The target is a PilZ domain-containing protein from Hydrogenovibrio.

Target sequence: MLFNNPSVHTERAARVRGQTVTVDAVLTEISISGVVVISPKRASIGTRVEVFFEIPAKGYFRELSTTGFVEHFHSADNGFLLGIRFEDVPDEIKDYIQDFIDYKERLHQLGKKTHHKPDNS

Starting binder sequence: NDDDDDFDDEDFSSDFSLRSRLASLSRSERKRILRMLYRDFKVLYKRFKKKGFSDEEIFKVFVKIFKKRYGPSYVGDYVFVVLRRIKASQ

Structure prediction before any mutation:
């Protein structure tokens, strides 16, 4: 769960653009309402940013961007963990994110079932 | 037991797109790979559907084929994209 919506963990390149600087970050969690990234630079709660990332959705690799606000931050060994709540996500982008979440959930369930398959044929 | 339990769930649950060799490909190289996979997998998809295989079963087979052909660095993202395109064309 991320921002009261189902989420999935991932490890994907992202860029985060603030008012004066853009940084390369790692996207580690995504929901239709927001993302978690690891950033080399900290950002205060309430900072408005733009997040750029790519996911496979609806038959294509989709390069997406959306704006949001830093709602949480936390220092970590490899940077700053930022929780970014999206502000006004177009329905099309929500649909792409949902399609990606469904795919990752399917993969997760598939991995669990294949672990318990004893078939020799 | 070792042969029959050889499904590696890391292939299905792992998310390593940041570290994937596929992330280093140019957009034109990526498109060429997708086009080639679409052609090959569209035929196989039809064959497996006629034999009564579910989309889930077909996805697993395609991930195994992709992994053998391109190595473990290429994740199921390409298979997922291709299968969505094949289903959309039905």
């Amino acid at each position: 769960m991320l921002f009261n919506n189902p989420s999935v963990h991932t490890e994907r390149a992202a860029r985060v653009r603030g008012q004066t600087v853009t940084v390369d970050a790692v996207l580690t969690e995504i929901s239709i309402s927001g993302v978690v990234v690891i950033s080399p630079k900290r950002a205060s709660i309430g900072t408005r940013v733009e997040v750029f990332f790519e996911i496979p959705a609806k038959g294509y690799f989709r390069e997406l961007s959306t704006t949001g606000f830093v709602e949480h931050f936390h220092s970590a060994d490899n940077g700053f963990l930022l929780g970014i709540r999206f502000e006004d996500v177009p329905d099309e982008i929500k649909d792409y994110i949902q399609d990606f979440i469904d795919y990752k959930e399917r993969l997760h369930q598939l991995g669990k079932k294949t672990h318990h398959k004893p078939d020799n044929s | 037991n070792d042969d029959d339990d050889d499904f590696d769930d890391e292939d299905f649950s792992s998310d390593f797109s940041l570290r994937s060799r596929l992330a280093s490909l140019s957009r034109s190289e990526r498109k060429r790979i997708l086009r080639m996979l679409y052609r090959d997998f569209k035929v196989l998809y039809k064959r497996f559907k006629k034999k009564g295989f579910s989309d889930e079963e077909i996805f697993k087979v395609f991930v195994k084929i992709f992994k053998k052909r391109y190595g473990p660095s290429y994740v199921g993202d390409y298979v997922f994209v291709v299968l969505r395109r094949i289903k959309a064309s039905q």

All structures and outcomes here are computed predictions, and none has been checked by experiment.

The starting binder serves as the first parent sequence. As a result of S17Q and R85K, predicted affinity decreases. In the parent, binder S17 has no lasting contact, while R85 on helix 3 hydrogen-bonds to the backbone of target G59 and rests against G59 and Y60. Lysine may be a poor substitute there, but the variant cannot be placed reliably on the target, so the cause is uncertain.

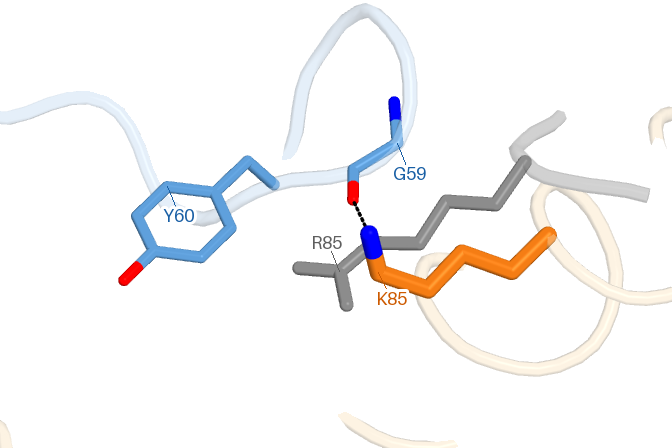
R85K beside target G59 and Y60, with the old side chain gray, the new one orange and target residues blue. Each close-up shows one of several predicted models, with close polar atoms joined by dashes; a bond that most other predictions lack is treated as absent in the text.

When R30Y, E56W and F80E are introduced into the parent sequence, predicted binding declines. The swaps remove the charges that pair binder R30 with target E54 and binder E56 with target R106, and put an acid where F80 lies against target P56 and Y103. No dependable binding mode emerges, and any of these changes could be responsible.

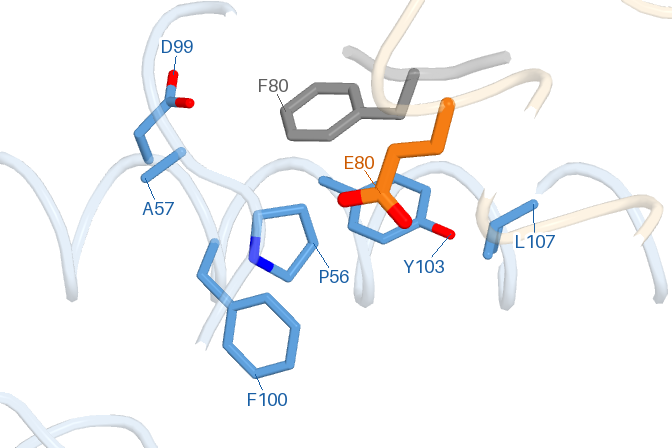
F80E overlaid on the parent's pose, with target P56, A57, D99, F100, Y103 and L107.

The R30L/F80D variant is expected to bind the target worse. Leucine cannot keep the salt bridge to target E54, and aspartate would bring a charge against the rings of target P56 and Y103. Both are plausible costs, though the variant's position on the target is unresolved.

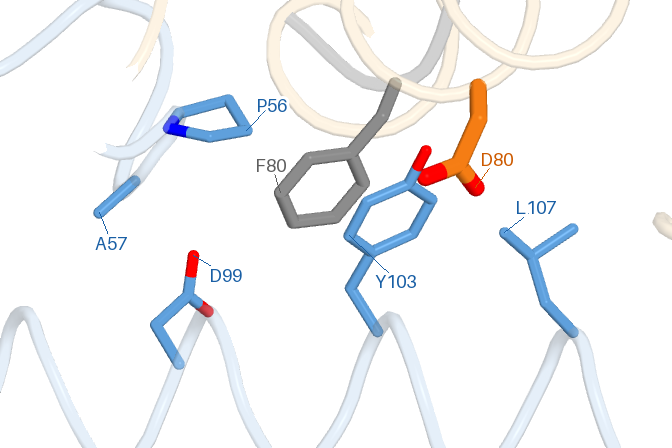
F80D overlaid on the parent's pose, with target P56, A57, D99, Y103 and L107.

The F59L/R85Y variant shows poorer predicted binding. Binder F59 on helix 2 sits against target Y103 and L107, and leucine may cover them less well, while tyrosine may not reproduce the hydrogen bond from R85 to target G59. The modelled complex is too uncertain to confirm either idea.

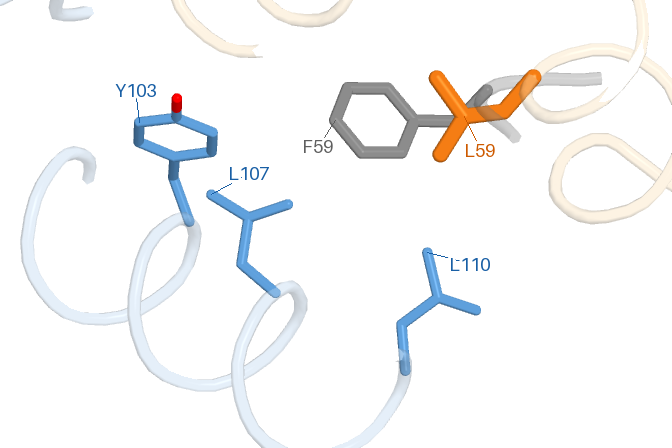
F59L overlaid on the parent's pose, with target Y103, L107 and L110.

As a result of E56D and F80Y, predicted affinity increases greatly. Binder D56 keeps the salt bridge to target R106 and the contact with L110. Binder Y80 still lies against target P56 and Y103, and its hydroxyl adds a hydrogen bond to D99. The binder also shifts, and its G76 backbone gains a hydrogen bond to target Y103. Keeping the ring while adding a donor is an attractive explanation, but neither swap is tested alone. This variant becomes the parent sequence.

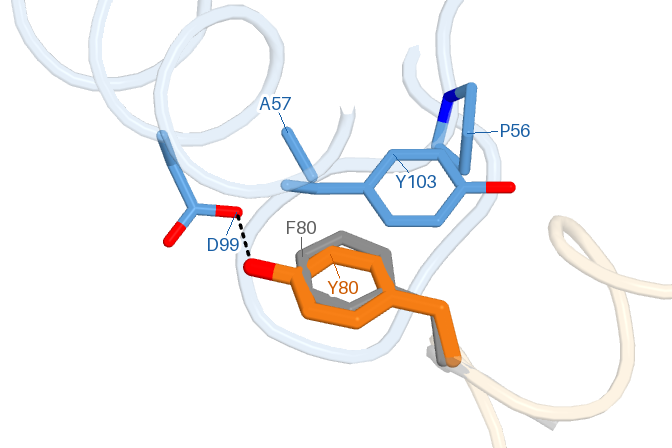
F80Y with target P56, A57, D99 and Y103.

When F12H and D15E are introduced into the new parent, modelled binding declines. In that parent, binder loop residue F12 touches target L107 and L110, and binder D15 hydrogen-bonds to target T10 and forms salt bridges with R12 and K104. Neither replacement holds a contact, and the binder moves. Glutamate keeps the charge, so reach or loop placement may matter too.

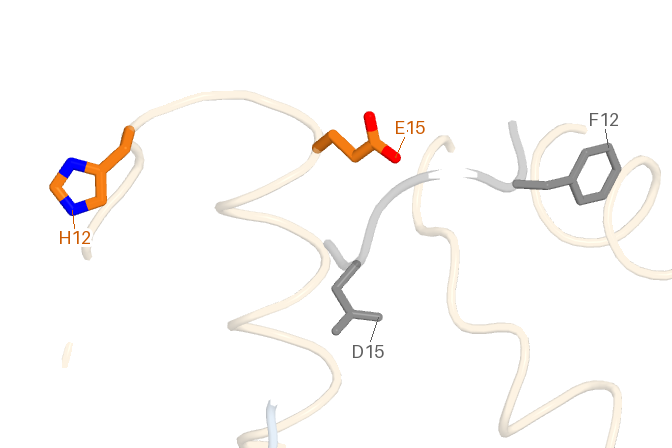
D15E and F12H, with the old binder overlaid on the new pose and no target residue near enough to draw.

The D4Y/Y80I variant is predicted to bind the target far worse. Binder position 4 has no stable contact either way. Binder I80 still meets target P56 and Y103 but cannot hydrogen-bond to D99, and the pose changes. This suggests that hydrophobic bulk alone does not replace the tyrosine.

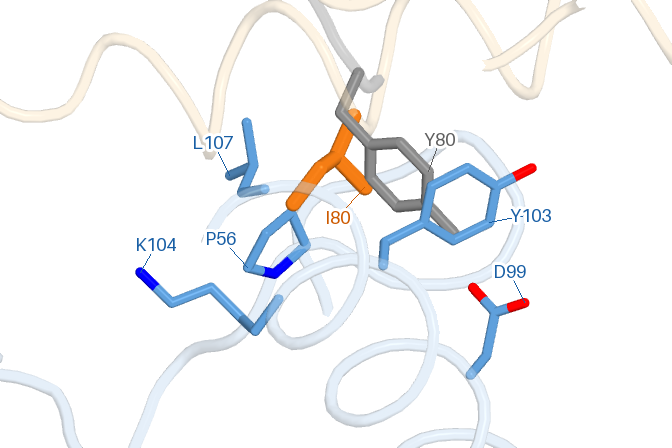
Y80I with target P56, D99, Y103, K104 and L107.

The D15N/L18Y/R85Y variant shows much poorer computed binding. Asparagine removes the charge facing target R12 and K104, binder Y18 adds bulk where leucine meets target R12, A13 and V26, and the arginine that bonds to target G59 is gone. Without a trustworthy complex, these effects remain conjecture.

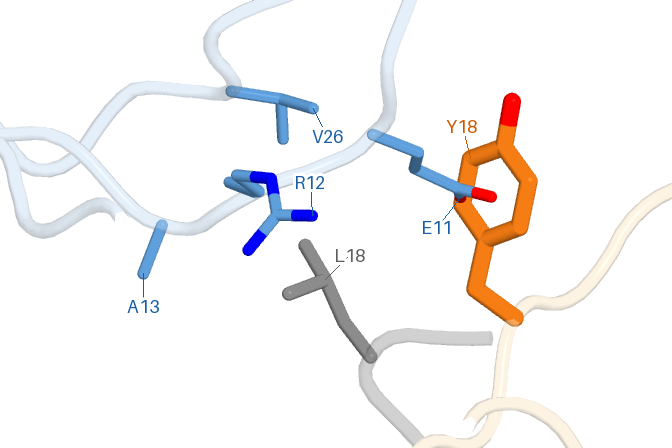
L18Y overlaid on the parent's pose, with target E11, R12, A13 and V26.

As a result of F16M and R85A, predicted affinity decreases. Binder F16 only grazes target E11, and methionine makes no lasting contact. Binder A85 loses the hydrogen bond to target G59 and the packing against Y60, which looks like the larger loss.

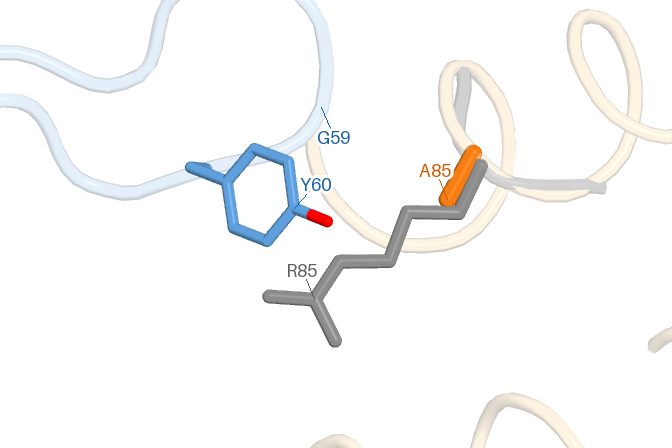
R85A with target G59 and Y60.

When D9E, L18Q and R84T are introduced into the parent sequence, predicted binding improves. Binder position 9 lets go of target H115, and position 18 leaves target R12, A13 and V26. Binder T84 stays against target K58 and G59 but lacks the arginine's salt bridge to D99. These losses do not explain the gain. All three swaps are carried forward.

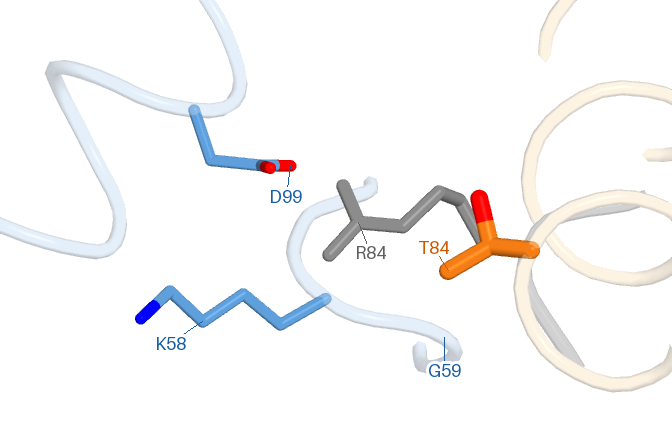
R84T with target K58, G59 and D99.

The S14E/F53Y/E57Q variant is expected to bind the target better. Where serine has no stable partner, binder E14 forms salt bridges with target R12 and K104 and hydrogen-bonds to T10 and the E11 backbone. The pose adjusts, bringing binder F16 against target V26 and giving binder Y74 a hydrogen bond to the target's E11 backbone. Binder positions 53 and 57 remain out of contact, so E14 is the likeliest contributor, although it is not isolated. This variant becomes the parent sequence.

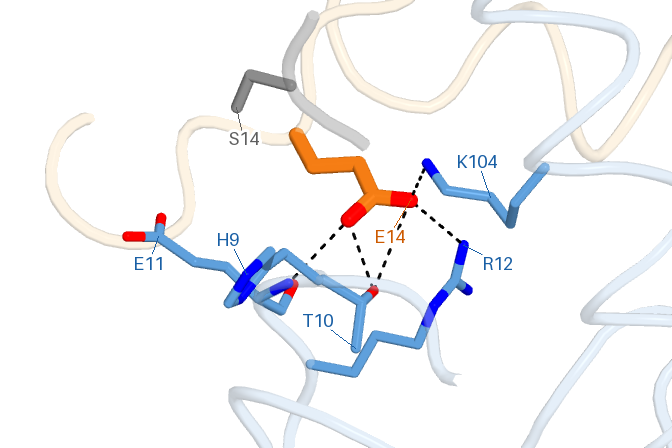
S14E with target H9, T10, E11, R12 and K104.

The R30Y/Y80L variant shows much poorer predicted binding. Tyrosine cannot form the salt bridge to target E54, and leucine has no hydroxyl to offer target D99. The variant settles into no reliable pose, so these explanations rest on the parent's contacts.

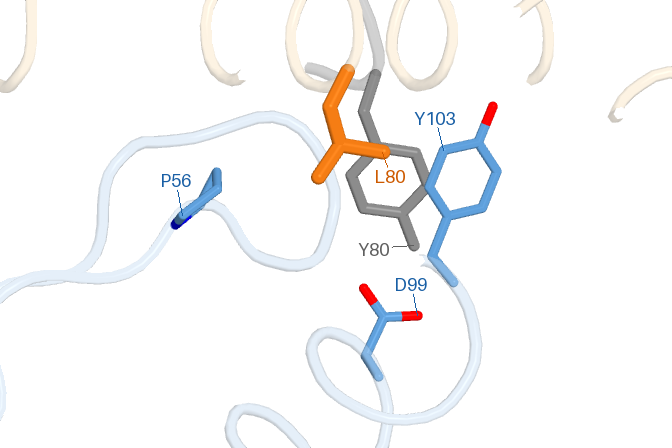
Y80L with target P56, D99 and Y103.

As a result of Q18L, K60E and Y78H, modelled affinity decreases sharply. The restored binder L18 finds no steady partner, and H78 still touches target F61. Binder K60 lies against target L110, whereas glutamate hardly reaches it. As the binder shifts, its F59 gains target Y103, but its F7 loses target L110 and its E9 loses target H108 and G111. Part of the cost may therefore arise in the loop, away from the swaps.

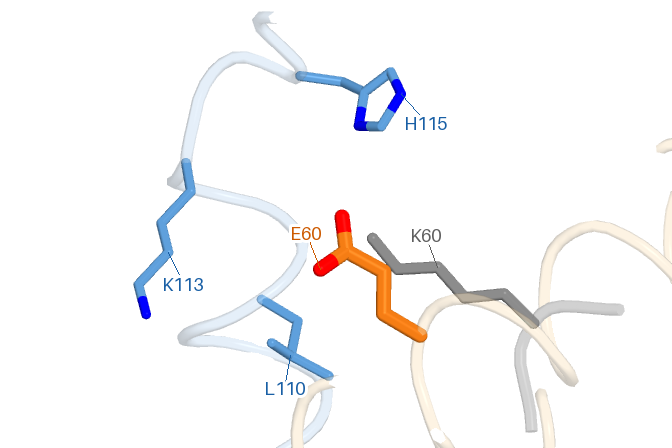
K60E with target L110, K113 and H115.

When R30Y and Y78W are introduced into the parent sequence, predicted binding declines. Both new rings contact target F61, but the salt bridge to target E54 disappears. Binder L34 also loses target F61, perhaps crowded out by the rings, and binder E9 and Y74 lose their contacts with target G111 and E11, respectively.

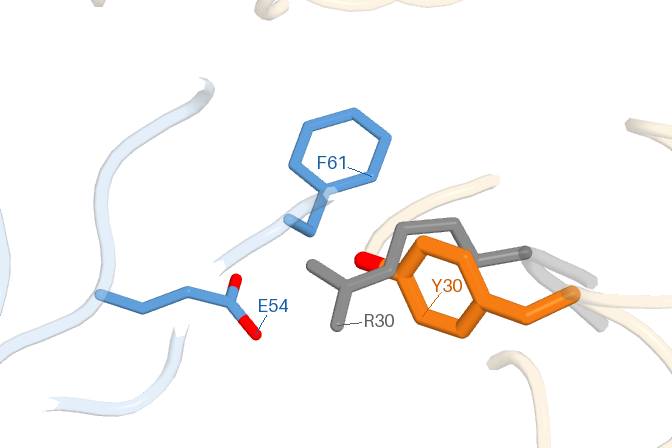
R30Y with target E54 and F61.

The D8E/R30N/R85Q variant is predicted to bind the target worse. Binder position 8 gives up only a faint touch on target G111, but N30 reaches neither target E54 nor F61. Binder Q85 preserves the hydrogen bond to target G59 while losing Y60. In the altered pose, binder Y80 gains target P56, while binder F7 and E9 lose their hold on the target helix. Shorter side chains at 30 and 85 seem unable to do all that arginine does.

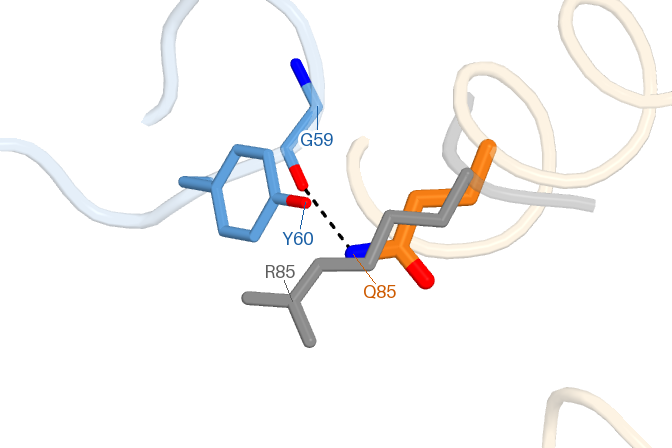
R85Q with target G59 and Y60.

The E14Q/R27A/R85P variant shows far poorer computed binding. Binder Q14 loses the whole network around target T10, E11, R12 and K104, and A27 loses the salt bridge to target E63. Binder P85 only brushes target G59 and may distort helix 3. The pose changes and other loop contacts fall away, so no single swap can be blamed.

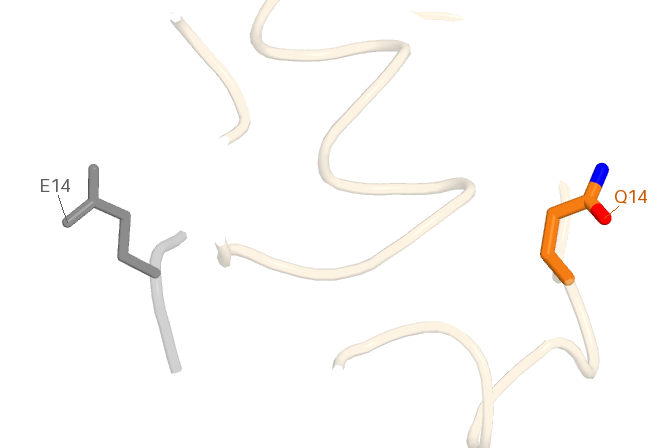
E14Q, with the old binder overlaid on the new pose and no target residue near enough to draw.

As a result of R27H, L34G and D77Q, predicted affinity decreases greatly. The helix 1 swaps give up contacts with target E63 and F61, and glycine may loosen that helix. Binder Q77 stays against target P56 and F61, but trades the salt bridge with R12 for a hydrogen bond and no longer bonds to Y103. In the shifted complex, binder D15 picks up target T10 and E11, apparently too little to compensate.

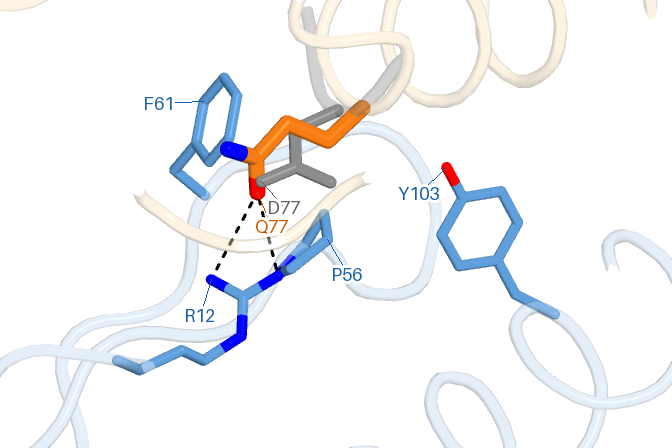
D77Q with target R12, P56, F61 and Y103.

When E14N, K60L and Y80R are introduced into the parent sequence, predicted binding declines steeply. Asparagine lacks the charge that pairs with target R12 and K104, leucine alters the side chain facing target L110, and arginine removes the ring beside target Y103. No credible arrangement is found, so the individual costs are unknown.

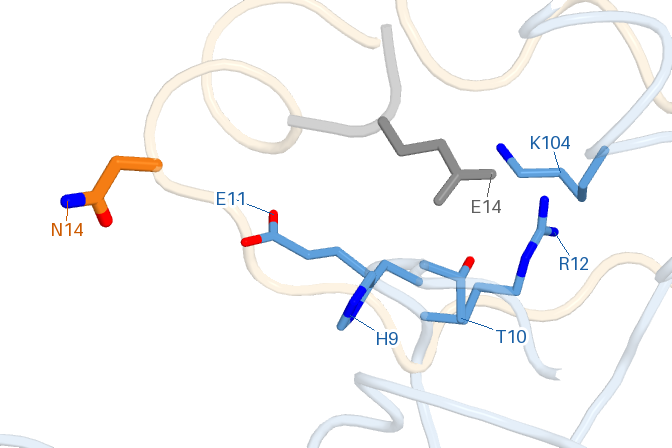
E14N overlaid on the parent's pose, with target H9, T10, E11, R12 and K104.

The L34V/D77V/Y78L variant is expected to bind the target far worse. Binder L78 keeps contact with target F61, but the shorter V34 does not. Binder V77 fits against target P56, F61 and Y103 without the aspartate's salt bridge to R12 or hydrogen bonds to Y103. The binder moves, and its E14 loses target T10 and E11. Packing alone appears insufficient at position 77, though the other swaps may share the blame.

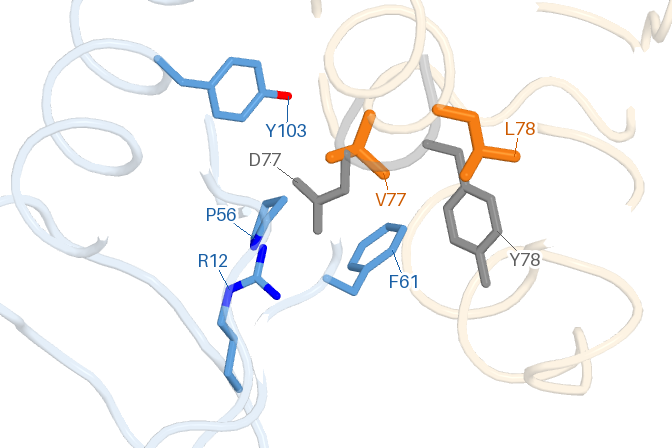
D77V and Y78L with target R12, P56, F61 and Y103.

The best design overall is the parent sequence produced by S14E/F53Y/E57Q, which also carries E56D, F80Y, D9E, L18Q and R84T. Its interface is modelled with confidence, and it is predicted to bind far better than the starting binder.

Final binder sequence: NDDDDDFDEEDFSEDFSQRSRLASLSRSERKRILRMLYRDFKVLYKRFKKKGYSDDQIFKVFVKIFKKRYGPSYVGDYVYVVLTRIKASQ

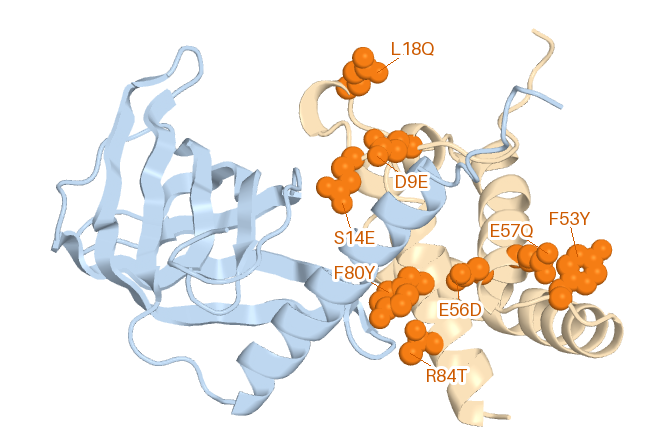
The whole final complex, with the target pale blue, the binder pale orange and side chains that differ from the start as orange spheres.

Against this target, the predictions favor a binder whose helix 3 combines packing with specific polar bonds. They prefer tyrosine at 80, lying against target Y103 and bonding to D99, aspartate at 77 for target R12 and Y103, and arginine at 85 for the target's G59 backbone and Y60. Binder Y78 and V81 cover the patch around target F61, although V81 is never varied. Threonine is accepted at 84, where a salt bridge appears dispensable.

Around that core, the favored binder has arginines at 27 and 30 for target E63 and E54, and a leucine at 34 long enough to reach target F61. Helix 2 offers an acid at 56 for target R106, with F59 and K60 covering the target's L107 and L110 patch. The binder loop supplies an acid for target R12 and K104, glutamate at 14 in the best design, along with phenylalanines at 7, 12 and 16 for packing.

The predictions argue against charged or aliphatic residues at binder position 80, neutral replacements for E14 or D77, smaller residues at 34, and giving up the arginines at 27, 30 or 85. Every variant combines swaps, so these preferences are inferences, best supported at 30, 80 and 85, where several different replacements point the same way.